# Substitutions in a minibinder against a DUF4375 protein

The target was a DUF4375 domain-containing protein from a Chloroflexota bacterium. Its site was mostly helical, with hydrophobic side chains bordered by charged ones.

Target sequence: MVYFALIPRVAGTVDEQYATTKSWTKGLQMLWATQLVDDEVNNGGFNQYFFNRSGQWAMEAIEGFRLIGVIERAEIVKAAVDQFFADAPTLRRYYQEHTLESFSESYKHTQLDRLDKRWYAAPNFHLARTEYIRRHPDEFTLPPPR

Starting minibinder, 72 residues: MVNLSPEEIAERVKENPQKFVKEVDEELKKEGLTEEEREAVFQEIADILKARGEDFLAKKLKLAIFNYYARR

Predicted complex (target, then binder):
């Protein structure tokens, strides 16, 4: 099943969406979380990932990459979480303001860019994820619509 | 500090850390704690999990704490 088929299954507030995904199989949680971090980081880096509510799945992304044997990607996300915690006291007010201006300014107050560079340089993980899906078809039955 | 055993904390945070933070924060507000005081309680809870060797779970909680207070 394709990640895009999961999007309409997660409705409501971000807290409701997170709770919904926690009820899923480990395979679906992996698919959701690994795709979400890849989309966000490729678009605007780890700062965007954490600035957006997508960052609340960061720990599930680590678990997901470990599940499919993509250890380097798991290590990058783990390092990004650790760096985010180090930057968080400075980032908090920009994240609370949550405007285009505060988002742009927040990039000046984080050390996450080196993790972005590691992300962009890391080998493609698509084949490893596809192989996991092929080996575990029972984990990828779509959940009922919300 | 709210009367929670370390085992209960670990179980609730593993199930849904964001729900845990919301529920505990509501209880602490009823006790009259300021936002700074409530955040300090949550950091202490994260430290308890880390001291028990639950480092991954402590990170789940810390992320939920930030998201709860930075996004409200």
């Amino acid at each position: 099943m394709v990640y895009f088929a999961l999007i309409p299954r997660v409705a409501g507030t971000v807290d409701e969406q997170y709770a919904t995904t926690k009820s899923w199989t480990k395979g679906l949680q992996m698919l959701w979380a690994t795709q979400l971090v890849d989309d966000e980081v490729n678009n605007g880096g780890f700062n965007q990932y954490f600035f957006n509510r997508s960052g609340q799945w960061a720990m599930e992304a680590i678990e997901g990459f470990r599940l499919i044997g993509v250890i380097e990607r798991a290590e990058i996300v783990k390092a990004a979480v650790d760096q985010f915690f180090a930057d968080a006291p400075t980032l908090r007010r920009y994240y609370q303001e949550h405007t285009l201006e505060s988002f742009s300014e927040s990039y000046k107050h984080t050390q996450l860019d080196r993790l972005d560079k590691r992300w962009y340089a890391a080998p493609n993980f698509h084949l490893a994820r596809t192989e996991y899906i092929r080996r575990h078809p029972d984990e990828f039955t779509l959940p009922p619509p919300r | 500090m709210v009367n929670l055993s370390p085992e209960e904390i670990a179980e609730r945070v593993k199930e849904n850390p964001q729900k845990f933070v919301k529920e505990v924060d509501e209880e602490l507000k009823k006790e009259g704690l300021t936002e700074e005081e409530r955040e300090a309680v949550f950091q202490e809870i994260a430290d308890i999990l880390k001291a028990r060797g639950e480092d991954f779970l402590a990170k789940k909680l810390k992320l939920a704490i930030f998201n709860y207070y930075a996004r409200r």

All structures and outcomes here were computed predictions, and real binding may differ. Each design was made from, and compared with, the best design so far.

## K to F at position 60, F to I at position 66

This pair was computed to be strongly unfavorable. In the binder's fourth helix, K60 had formed a salt bridge with target E63, while F66 lay against target F84, A88, R92 and Y95. No reliable complex was predicted, leaving the cost of each substitution unclear.

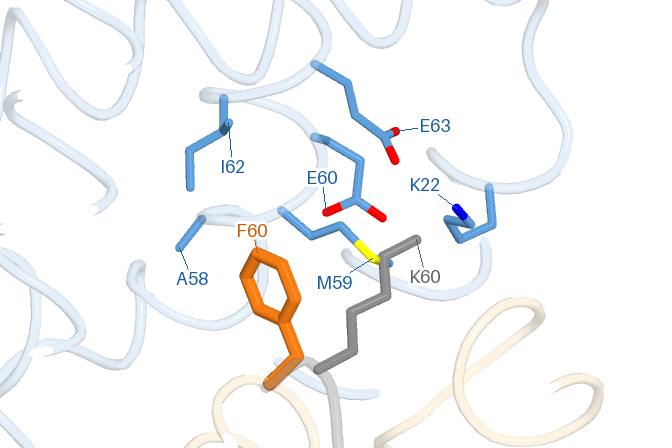
K to F at position 60 near target M59 and E63, with the old side chain gray, the new one orange and target residues blue. Here and below, any dashes link polar atoms that lie close in one sampled model; the text follows the consensus of the predictions, so the two can differ.

## E to Y at position 15, K to F at position 60

The computed effect was again strongly unfavorable. E15, in the binder's first helix, had only grazed target K22. The binder could not be placed with confidence, though the recurrence of F60 cast suspicion on losing the lysine.

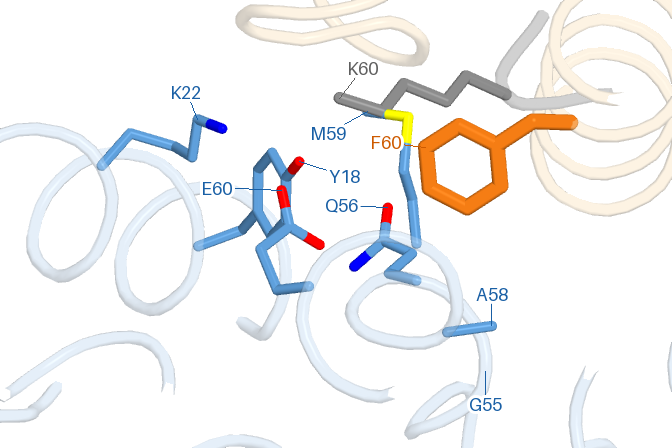
K to F at position 60, with target K22, M59 and E60.

## P to W at position 17, Q to T at position 18

Together these were computed to be highly unfavorable. Both original residues, in the binder's second helix, had rested on target Y18, and Q18 also reached target Q56. Bulky tryptophan or short, branched threonine may have spoiled that fit, but no dependable structure emerged.

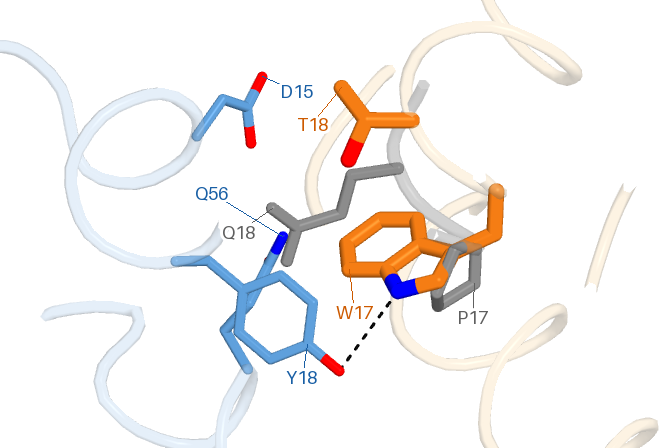
P to W at position 17 and Q to T at position 18, near target Y18 and Q56.

## L to T at position 63, A to I at position 70

The prediction was strongly unfavorable. Binder L63 had packed against target Q56, F84 and F85, whereas A70 made only glancing contact. A small polar threonine plausibly suited that aromatic patch poorly, although the new binding arrangement was uncertain.

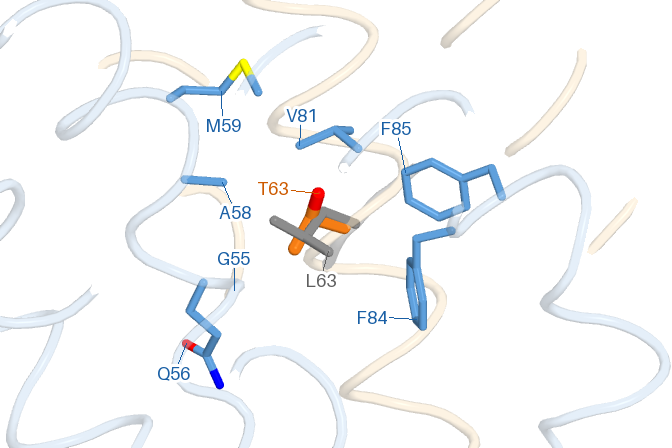
L to T at position 63, beside target Q56, F84 and F85.

## E to R at position 35, K to I at position 59

This design was computed to be unfavorable. Reversing the charge at position 35, in the binder's third helix, turned a salt bridge with target R92 into a likely repulsion. Binder I59 still touched target M59 but lost the lysine's contact with target F85 and its salt bridge to D82.

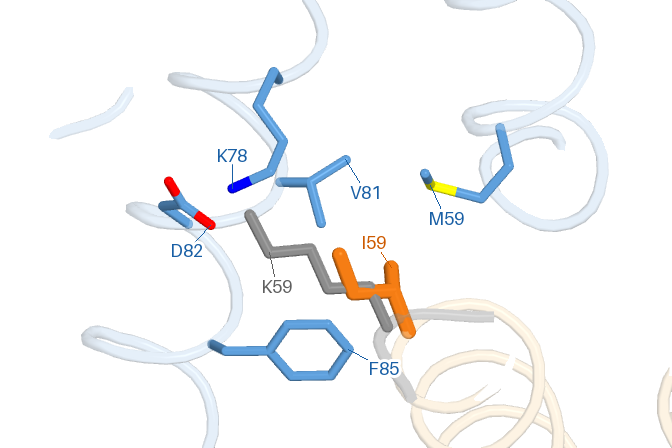
K to I at position 59, among target M59, K78 and D82.

## K to H at position 60

Alone, this substitution was computed to be strongly unfavorable. Histidine stayed against target M59 and hydrogen-bonded to target Y18, but the salt bridge to E63 disappeared. A shorter, mostly neutral side chain apparently could not replace lysine beside this acidic patch.

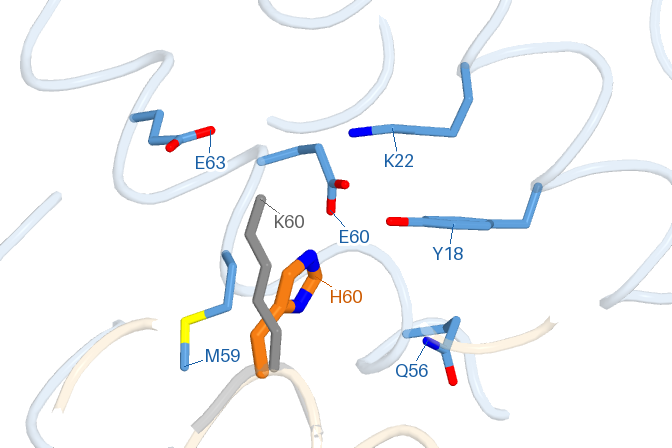
K to H at position 60, near target Y18, M59 and E63.

## K to Y at position 59

Tyrosine here was computed to be unfavorable. It packed against target M59 and V81, but offered target D82 a hydrogen bond in place of a salt bridge. Binder K60 also lost its pairing with target E63, so weaker charge complementarity was a plausible cause.

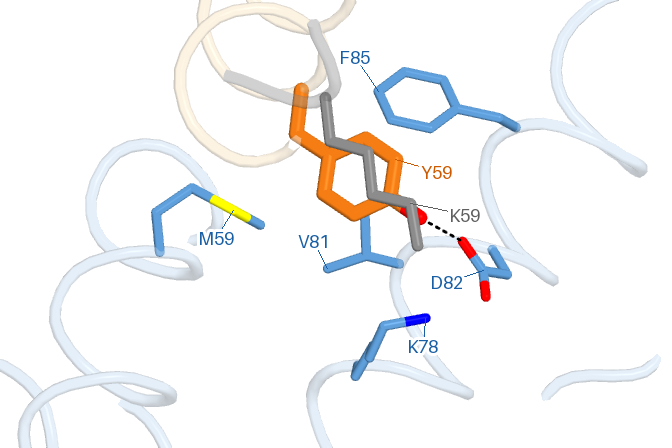
K to Y at position 59, with target M59, V81 and D82.

## F to Q at position 56, R to A at position 71

The computed outcome was unfavorable. Binder F56 had covered target M59, I62 and E63, while glutamine reached only M59. At the far end of the same helix, alanine gave up the arginine's hydrogen bonds to the backbone of target F50 and F51. Either loss could have mattered.

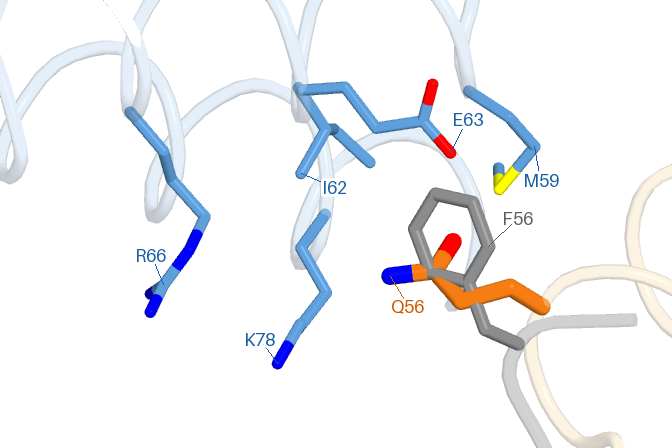
F to Q at position 56, beside target M59, I62 and E63.

## N to F at position 16, R to N at position 71

These substitutions were computed to be very unfavorable. Binder loop residue N16 had leaned on target Y18, and R71 had engaged target F50, F51 and R53. Without a trustworthy pose, contacts could not explain the result.

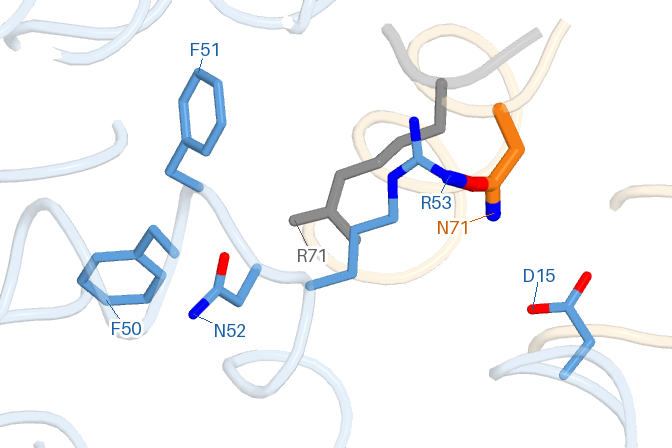
R to N at position 71, near target F50, F51 and R53.

## K to R at position 60, Y to F at position 69

This pair was computed to be roughly neutral and was not kept. Binder R60 formed salt bridges with target E60 and E63 and hydrogen-bonded to target Y18, consistent with a preference for a long, positive side chain. Binder F69 lost a backbone hydrogen bond to target Q96, possibly offsetting a gain.

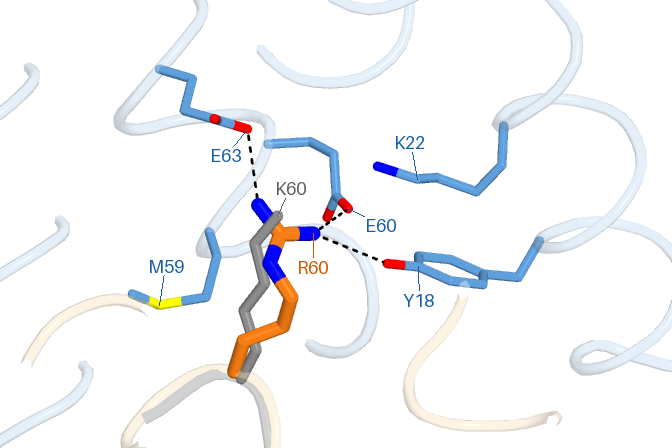
K to R at position 60, with target Y18, E60 and E63.

## R to I at position 71

Isoleucine was computed to be unfavorable. It lay against target R53 and Y95 and removed a close pairing of positive charges. However, its nonpolar side chain could not hydrogen-bond to the target backbone, which may have cost more.

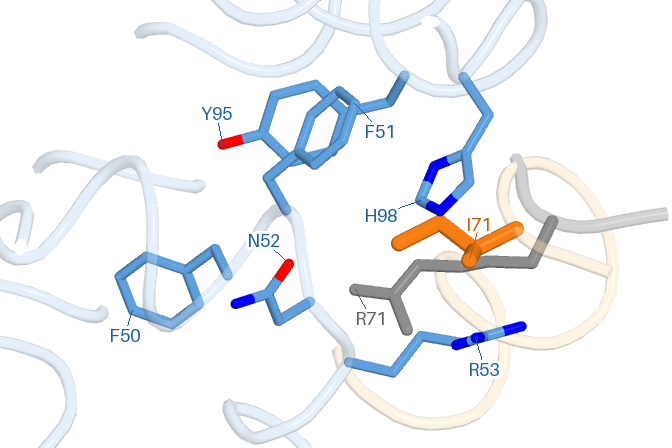
R to I at position 71, near target R53 and Y95.

## Q to Y at position 18

This substitution was computed to be favorable, and the design replaced the starting sequence as the best so far. The new tyrosine preserved packing with target Y18 and Q56 and added a hydrogen bond to the Q56 backbone. A ring tipped with a hydroxyl probably served both roles well.

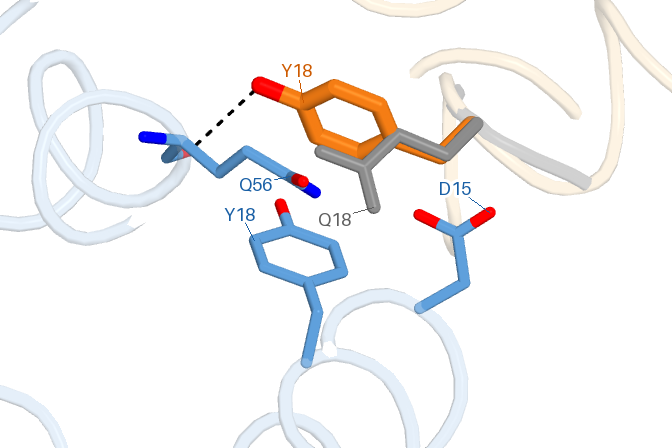
Q to Y at position 18, beside target D15, Y18 and Q56.

## P to V at position 17, E to M at position 35

The pair was computed to be unfavorable. Valine still touched target Y18, but the neighboring binder tyrosine lost its hydrogen bond to target Q56, perhaps because proline had helped position it. Uncharged methionine also forfeited the salt bridge to target R92.

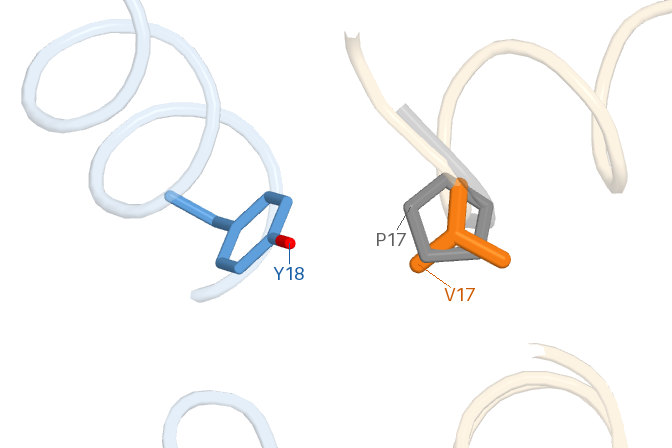
P to V at position 17, with target Y18.

## F to L at position 56, F to Y at position 66, R to Y at position 72

This combination gave an unfavorable prediction. Binder L56 no longer reached target I62 or E63, and Y66 lost contact with target R92 and Y95. The binder's terminal Y72 merely brushed target R53, seemingly too little to repay the lost packing.

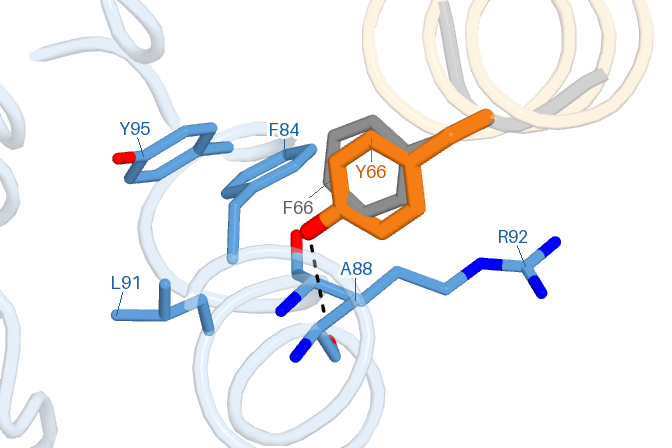
F to Y at position 66, among target F84, A88, R92 and Y95.

## L to I at position 4, F to W at position 66, N to D at position 67

The design was computed to be unfavorable. Binder position 4 made no lasting target contact either way, and W66 kept target F84, A88 and Y95 but lost R92. Binder D67 gained a salt bridge to target R53 and a hydrogen bond to Q56, yet sat near target D15, where repulsion may have counted against it.

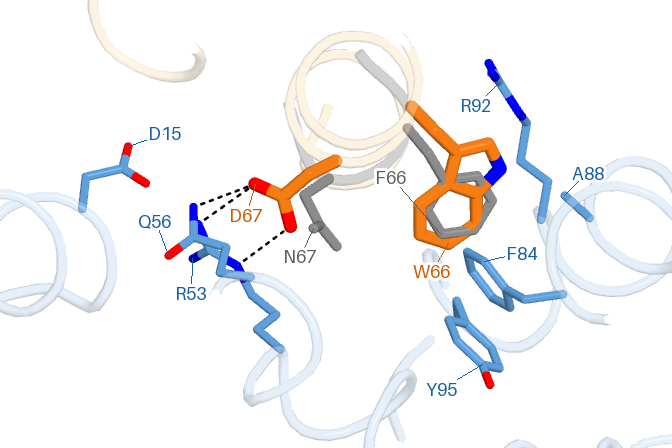
F to W at position 66 and N to D at position 67, with target D15, R53, F84 and Y95.

## E to Y at position 39, F to M at position 56, F to W at position 66

The computed result was strongly unfavorable. Binder W66 retained the phenylalanine's partners, but M56 lost target E63, and the salt bridges from binder positions 35 and 39 to target R92 vanished. Those lost charge pairs seemed a likelier cause than the tryptophan.

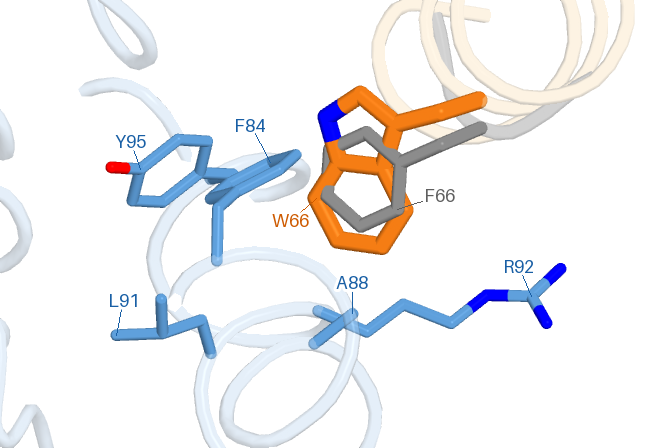
F to W at position 66, near target F84, R92 and Y95.

## N to D at position 16, R to E at position 71

These acidic substitutions were computed to be unfavorable. Binder E71 gained a salt bridge with target R53, but D16 scarcely reached target Y18, and the binder's own Y18 lost its contacts with target Y18 and Q56. That disruption may have outweighed the new pairing.

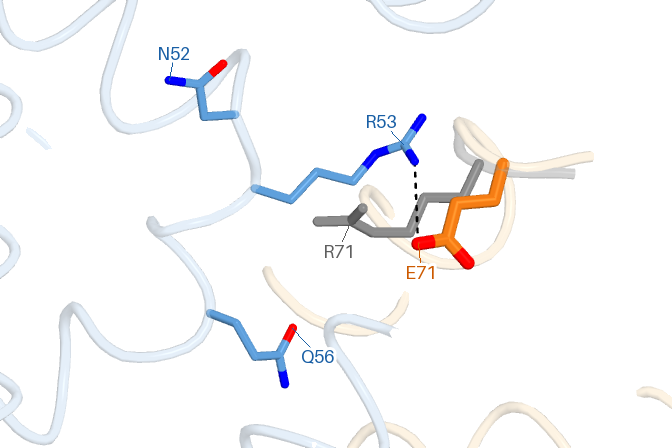
R to E at position 71, beside target R53.

## K to M at position 62, F to W at position 66, A to V at position 70

This set was computed to be favorable and was carried forward. Binder M62 stayed on target F85, W66 spanned target F84, A88, R92 and Y95, and V70 packed against target R92 and Q96, where alanine had made little contact. Fuller hydrophobic coverage probably helped, though no substitution was tested alone.

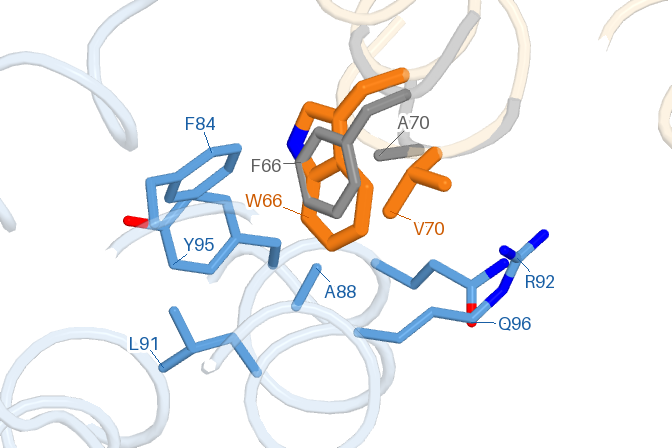
F to W at position 66 and A to V at position 70, with target F84, R92, Y95 and Q96.

## R to N at position 71, R to D at position 72

Computed to be favorable, this pair was also kept. Binder N71 exchanged the arginine's hydrogen bonds to target F51 and H98 for bonds to the F50 backbone and R53, while D72 formed a salt bridge with target R53. Less positive charge beside that arginine plausibly helped. N71 had fared badly alongside F16, so its own contribution remained uncertain.

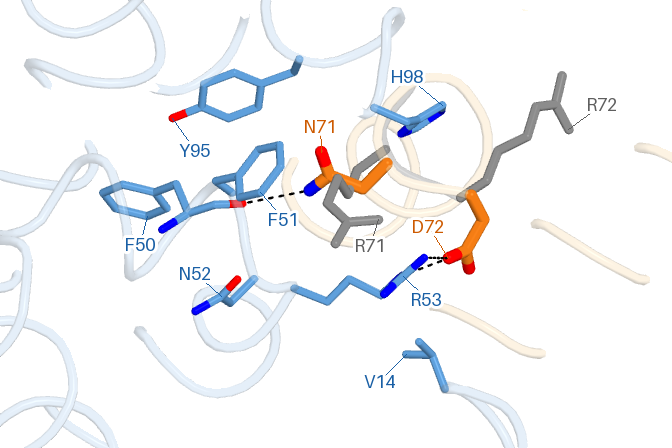
R to N at position 71 and R to D at position 72, near target F50 and R53.

## The final design

The best design overall was: MVNLSPEEIAERVKENPYKFVKEVDEELKKEGLTEEEREAVFQEIADILKARGEDFLAKKLMLAIWNYYVND

It carried Y18, M62, W66, V70, N71 and D72 as substitutions and was computed to be far more favorable than the start.

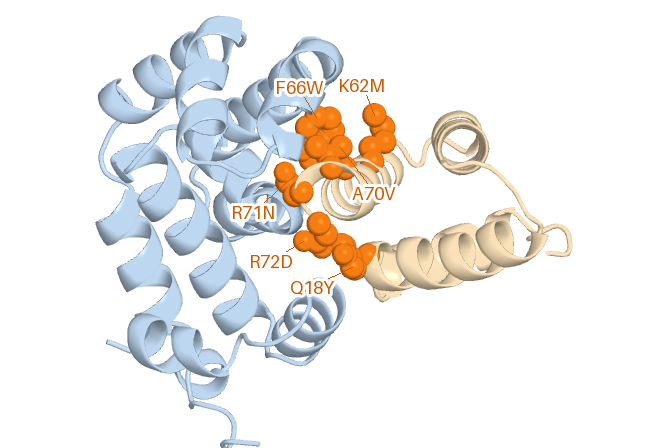
The final complex, with the target pale blue, the binder pale orange and substituted side chains as orange spheres.

## What the target wants from a binder

The predictions favored a hydrophobic face along the binder's fourth helix: F56 on target M59 and I62, M62 and L63 around target F85, a large aromatic at position 66 against target F84 and Y95, and V70 beside target R92 and Q96. Tryptophan at 66 was part of a gain only alongside M62 and V70.

Around that face, they favored complementary charges: binder K59 for target D82, lysine or arginine at 60 for target E60 or E63, E35 and E39 for target R92, and a polar N71 with an acidic D72 for target R53. Tyrosine at binder position 18 was the only gain isolated by a single substitution, although it finally rested on target V14 and D15 rather than Q56.

Designs were predicted to suffer when they removed the charges at 35, 39, 59 or 60, replaced F56 or L63, altered N16 or P17, or made position 71 nonpolar. Of those cautions, only the ones at 59, 60 and 71 were backed by single substitutions.